Q: How does a nanobody grip a mostly helical surface where a few greasy side chains lie among lysines and acids?

A: It has to cover the nonpolar patches without burying a charge that lacks a partner. That is the problem on this thioredoxin from Callosobruchus maculatus. The structures are computed, and so is every verdict on whether an edit strengthens, weakens or maintains binding.

Q: The target sequence is: MVTPVKGKEELESHLRSAGKKLVVVEFYASWCHTCQKMGQKFEEVKNEFPDVIFLKVDVDENVELSQEYEITNMPTYILFKRNEVVGSFTGNKVETLSKLITQKLLGQN

The starting nanobody is: QVQLQESGGGLVQAGGSLRLSCAASGNIGIIVLMGWYRQAPGKEREFVASISINGFKIYADSVKGRFTISRDNAKNTVYLQMNSLKPEDTAVYYCAVYVDYRSYSPSENNYWGQGTQVTVSS

How are the edits made?

A: Each design edits the template, meaning the best nanobody so far. Numbering runs sequentially along each chain and follows no antibody scheme.

Q: What does S50E/S105T do? Binder Ser50 in CDR2 grazes target Thr102 and Leu106, and Ser105 in CDR3 grazes target Lys20.

A: It underperforms badly in silico, with no reliable pose. A charge beside the target's leucine may be costly, but the two edits are not separated.

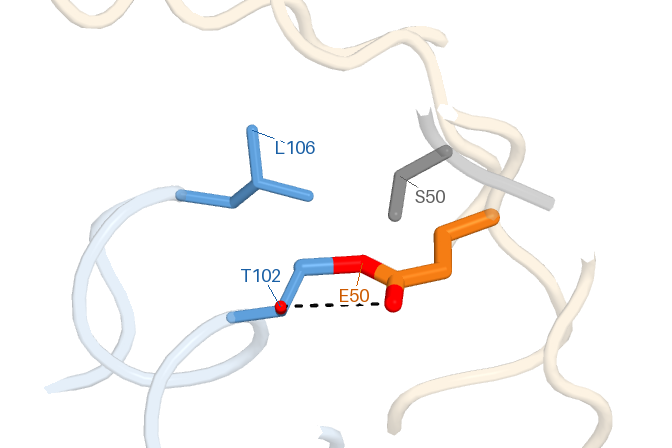
S50E near target Thr102 and Leu106, with the old side chain gray, the new one orange and target residues blue. Here and below, any dashes link polar atoms that lie close in one sampled model; only those that persist from model to model count as bonds in the text.

Q: And A96Y/N110R, both in CDR3? Ala96 brushes target Leu106, and Asn110 hydrogen-bonds to that leucine's backbone.

A: This falls far below the template in silico, and its placement is uncertain. Two larger side chains may crowd the end of the target's helix.

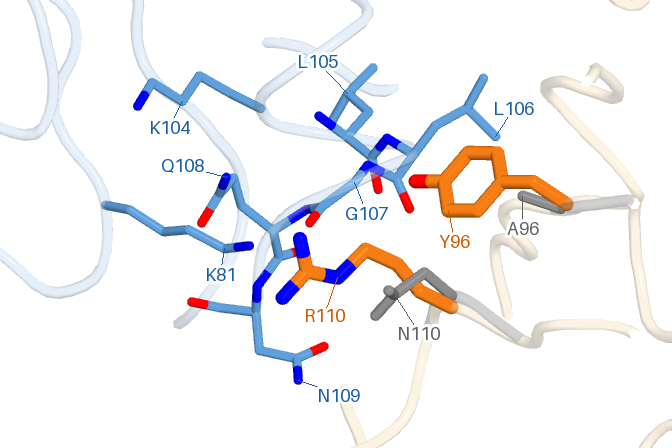
A96Y/N110R laid onto the earlier pose, near target Leu105, Leu106 and Gly107.

Q: Binder Tyr98 in CDR3 hydrogen-bonds to target Asp51 and lies against both it and Leu105. What about Y98V?

A: Alone, it underperforms heavily in silico, leaving no dependable pose. Valine is probably too short to span those two residues.

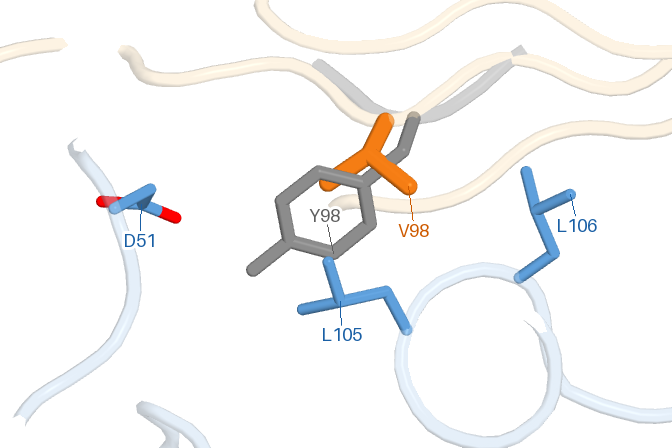
Y98V with target Asp51, Leu105 and Leu106.

Q: F56S/Y98Q changes that tyrosine along with CDR2's Phe56, which rests on target Glu48 and Ser98. How does it fare?

A: The predicted loss is large, and no convincing complex forms. Removing two rings likely costs much packing, though their shares are unknown.

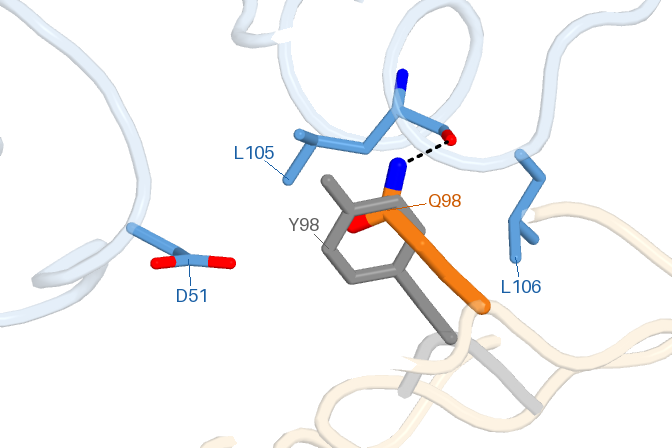
Y98Q with target Asp51, Leu105 and Leu106.

Q: Y98F/S107D edits the same tyrosine and CDR3's Ser107, which lightly touches target Lys20 and Arg82. What happens?

A: It matches the template in silico and is not kept. Phe98 still covers target Asp51 and Leu105, while Asp107 only grazes Lys20. The ring seems to matter more than its hydrogen bond, unless the second edit compensates.

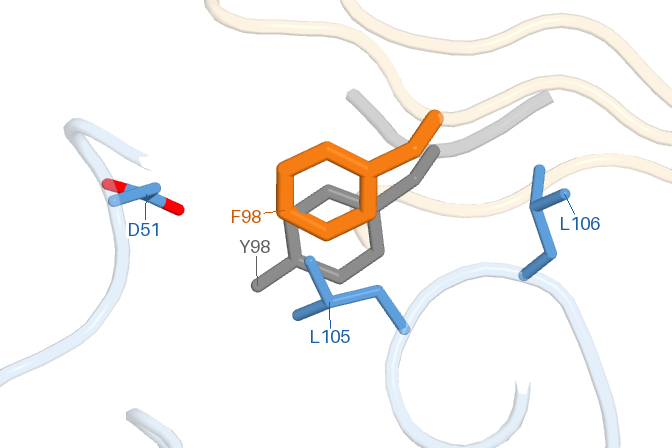
Y98F with target Asp51, Leu105 and Leu106.

Q: What about N54Y/N109E? Binder Asn54 skims target Asn47 and Glu48, and binder Asn109 hydrogen-bonds to target Lys20.

A: The pair underperforms in silico. An acid might seem to suit that lysine, but without a trustworthy pose the cause stays open.

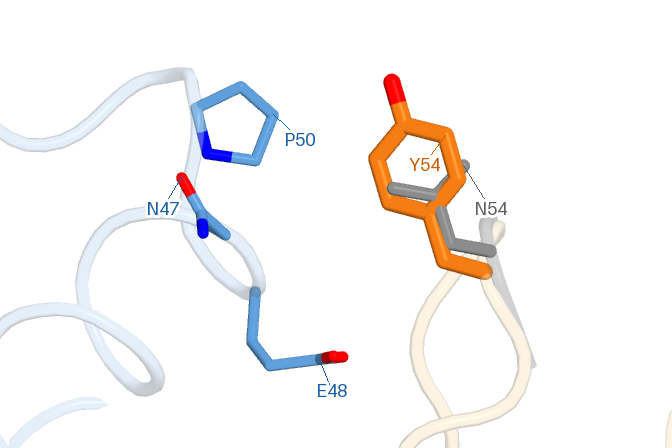
N54Y near target Asn47, Glu48 and Pro50.

Q: Binder Ser52 in CDR2 just reaches target Glu48. What does S52V do?

A: It comes out level in silico, so the template stays. Val52 settles against target Phe49, but binder Leu33 loses that same contact. This and other small exchanges apparently cancel.

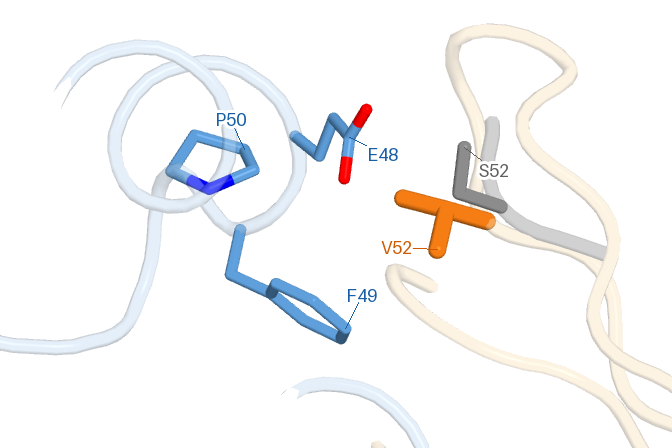
S52V with target Glu48, Phe49 and Pro50.

Q: And S50D, at the serine bordering target Thr102 and Leu106?

A: It underperforms severely in silico, with no credible pose. A carboxylate there probably gives up water without finding a partner.

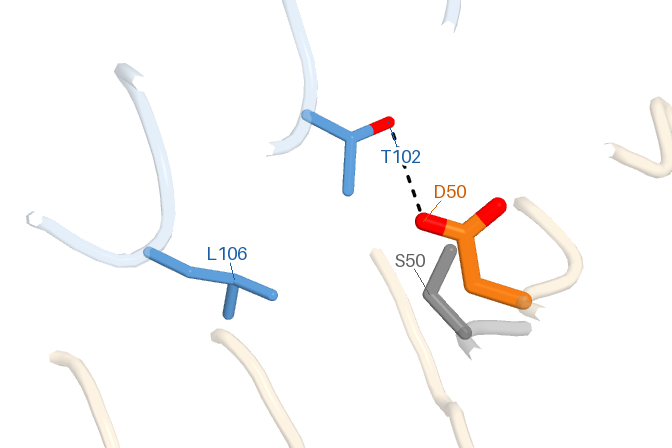
S50D near target Thr102 and Leu106.

Q: How about S50L, beside the same two residues?

A: Again the design underperforms by a wide margin in silico and has no settled pose. Since leucine fares poorly along with both acids, limited room is a likelier common cause than charge.

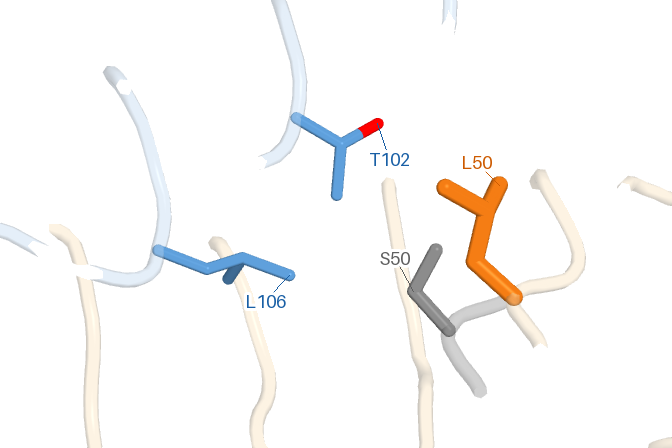
S50L near target Thr102 and Leu106.

Q: Binder Val32 in CDR1 has no lasting contact with the target. What comes of V32L?

A: It outperforms in silico and becomes the template. Leu32 lies against target Asp51, presumably thanks to its longer reach, while binder Asp100 stops packing on that acid. Binder Asp61 gains a salt bridge to target Lys99, and CDR3 gains hydrogen bonds to target Lys20 and Arg82.

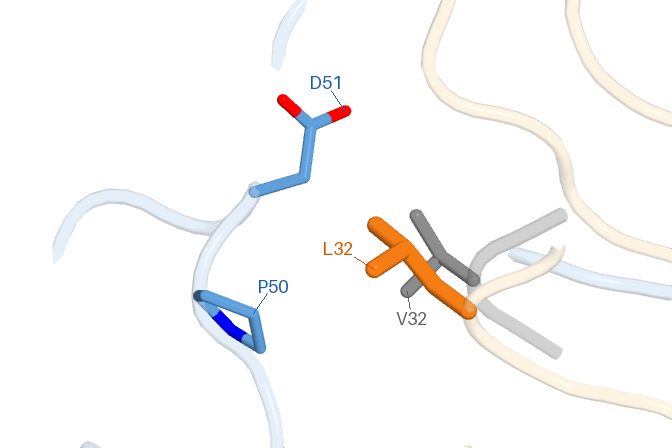
V32L with target Pro50 and Asp51.

Q: What of Y98E, replacing the tyrosine on target Asp51 and Leu105?

A: In silico it underperforms. Glu98 still touches target Leu105 but sets a negative charge beside Asp51, a likely repulsion. CDR3 also loses hydrogen bonds to target Lys20 and Arg82.

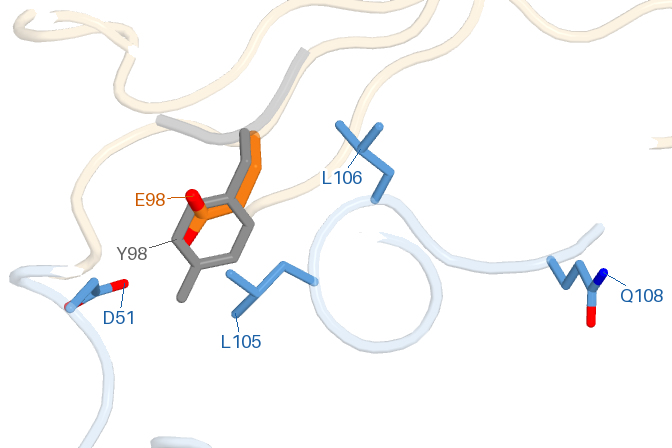
Y98E with target Asp51, Leu105, Leu106 and Gln108.

Q: Binder Ile58 in CDR2 sits on target Ser98 and Lys99. How does I58D do?

A: It underperforms sharply in silico and yields no reliable pose. Despite the lysine's charge, this spot seems to need nonpolar packing, perhaps along the lysine's carbon chain.

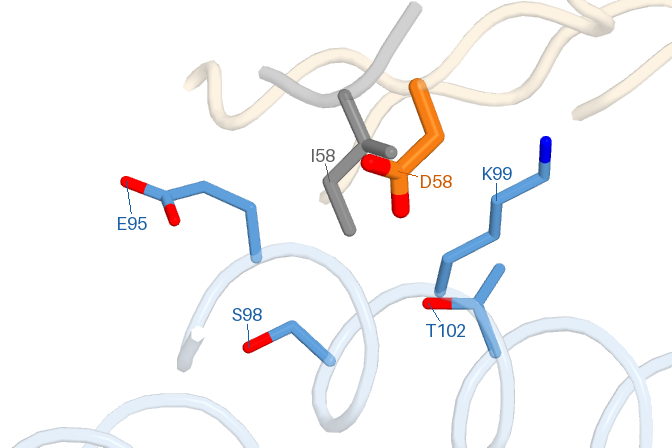
I58D near target Glu95, Ser98, Lys99 and Thr102.

Q: I58L/N110Y changes that isoleucine and binder Asn110, which touches target Leu106 and bonds to its backbone. The result?

A: The design outperforms in silico, and both edits enter the template. Leu58 keeps the isoleucine's contacts, while Tyr110 trades the hydrogen bond for packing on target Leu106 and Gly107. Binder Tyr37 now reaches target Gln108. Broader coverage of the helix end may help, but neither edit is isolated.

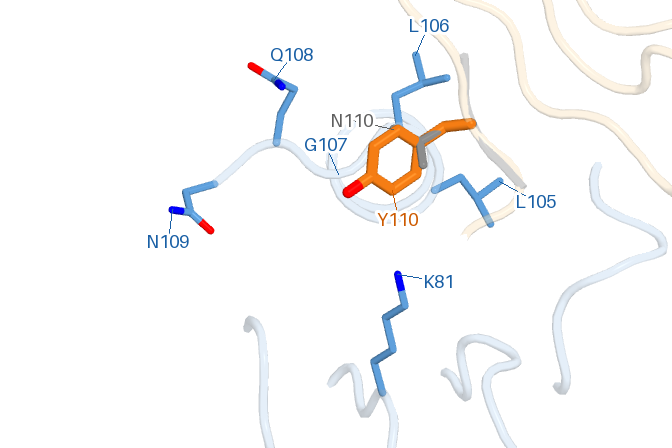
N110Y with target Leu105, Leu106, Gly107 and Gln108.

Q: What about Y59L/Y110G? Binder Tyr59 bonds through its backbone to target Lys99, and Tyr110 covers target Leu106 and Gly107.

A: In silico it drops far below the template. Leu59 keeps the backbone bond, but Gly110 makes no steady contact, and binder Glu108 loses its salt bridge to target Lys81. The missing ring at 110 is a plausible cause, though the edits come together.

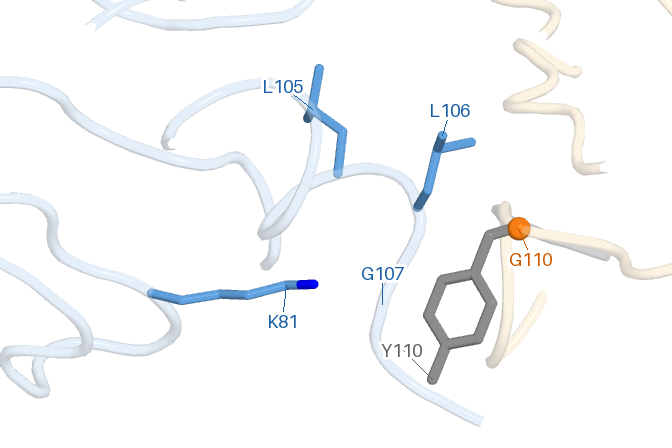
Y110G with target Lys81, Leu105, Leu106 and Gly107.

Q: And Y110R alone, at the same contact with target Leu106 and Gly107?

A: This one underperforms in silico. Arg110 touches Leu106 and bonds to the Gly107 backbone, but binder Tyr37 and Ala96 each lose a contact nearby. A flat ring appears to fit here better than a flexible, charged chain.

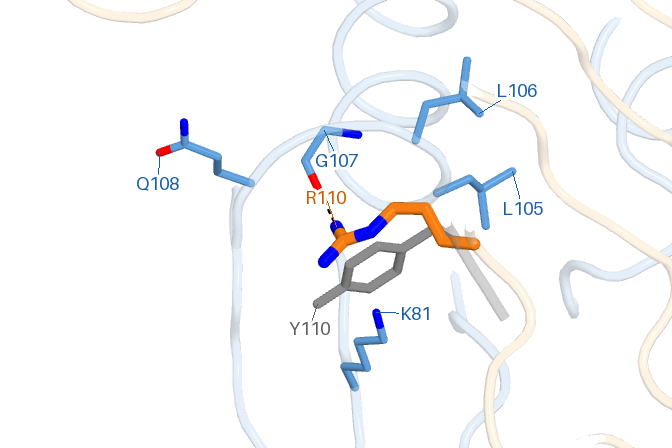
Y110R with target Leu105, Leu106, Gly107 and Gln108.

Q: Binder Leu58 rests on target Ser98 and Lys99, next to Tyr59's backbone bond. What does L58N/Y59R do?

A: It underperforms greatly in silico. Asn58 bonds to target Glu48 but gives up the packing, Arg59 keeps the backbone bond, and binder Lys64 loses its salt bridge to target Glu95. That fits a nonpolar preference at 58, although the arginine could share the blame.

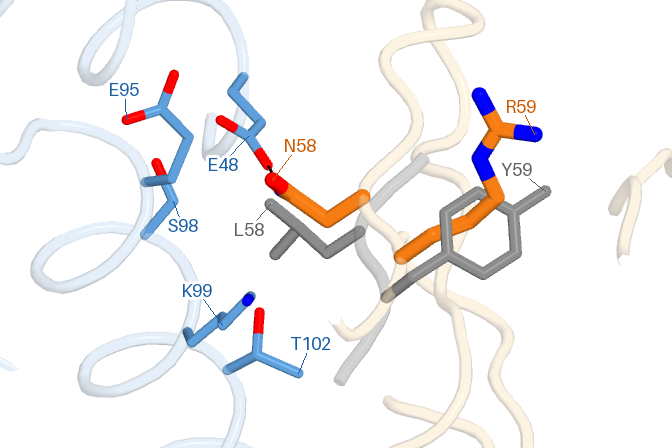
L58N/Y59R with target Glu48, Glu95, Ser98 and Lys99.

Q: How does S52T/D100K fare? Binder Ser52 grazes target Glu48, and Asp100 in CDR3 sits close to target Asp51.

A: It outperforms in silico, so both edits are carried forward. Thr52 hydrogen-bonds to Glu48, and Lys100 only brushes Asp51, forming no salt bridge. The gain may come from the new bond, relief of acid-acid repulsion, or both.

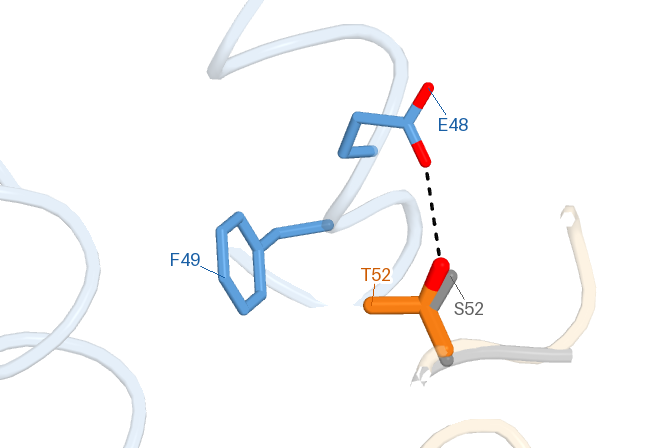
S52T with target Glu48 and Phe49.

Q: What about L58I/N109G? Binder Leu58 contacts target Ser98 and Lys99, and binder Asn109 bonds to target Lys20.

A: The design underperforms steeply in silico. Ile58 holds only Ser98, Gly109 has no stable contact, and binder Ser105 also lets go of Lys20. Isoleucine served in earlier templates, so a loosened CDR3 is the likelier, though unproven, explanation.

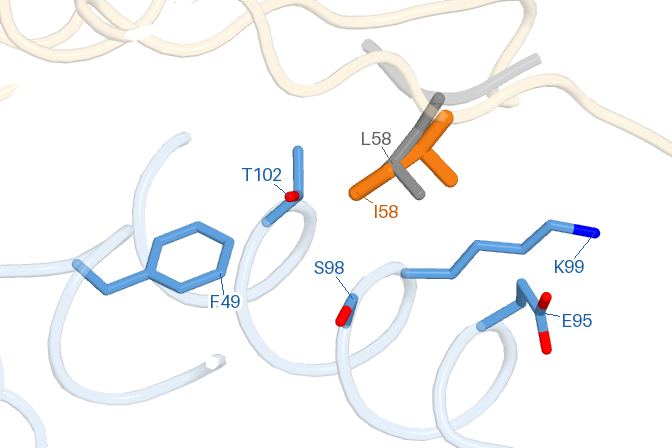
L58I with target Phe49, Ser98, Lys99 and Thr102.

Q: Which design is best overall?

A: The one carrying V32L/S52T/I58L/D100K/N110Y. It far outperforms the start in silico, with a confidently predicted interface. Its sequence is: QVQLQESGGGLVQAGGSLRLSCAASGNIGIILLMGWYRQAPGKEREFVASITINGFKLYADSVKGRFTISRDNAKNTVYLQMNSLKPEDTAVYYCAVYVKYRSYSPSENYYWGQGTQVTVSS

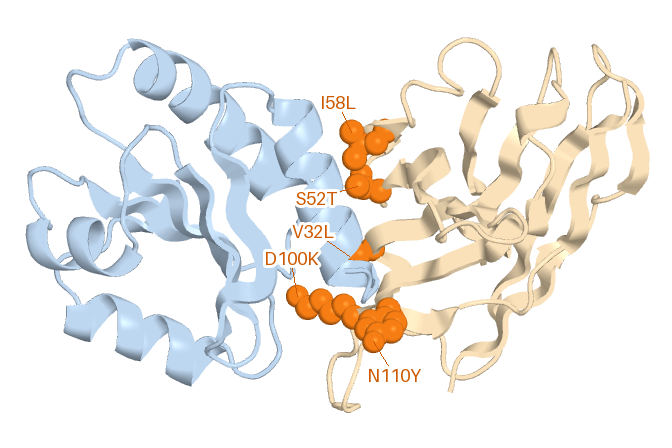
The final complex, with the target pale blue, the binder pale orange and side chains that differ from the start as orange spheres.

Q: So what does this target want from a binder?

A: The predictions favor nonpolar cover over target Leu105 and Leu106, supplied by binder Leu33, Tyr37, Ala96 and aromatic rings at 98 and 110. They also favor leucine at binder 32 against target Pro50 and Asp51, and an aliphatic side chain at 58, beside Phe56, against target Ser98 and Lys99.

Around that core, the best model pairs binder Thr52 with target Glu48, binder Asp61 and Lys64 with target Lys99 and Glu95, and polar CDR3 groups, including Asn109, with target Lys20, Lys81 and Arg82. The predictions argue against enlarging binder Ser50, putting acids near target Asp51, making 58 polar, or removing the rings at 98 and 110.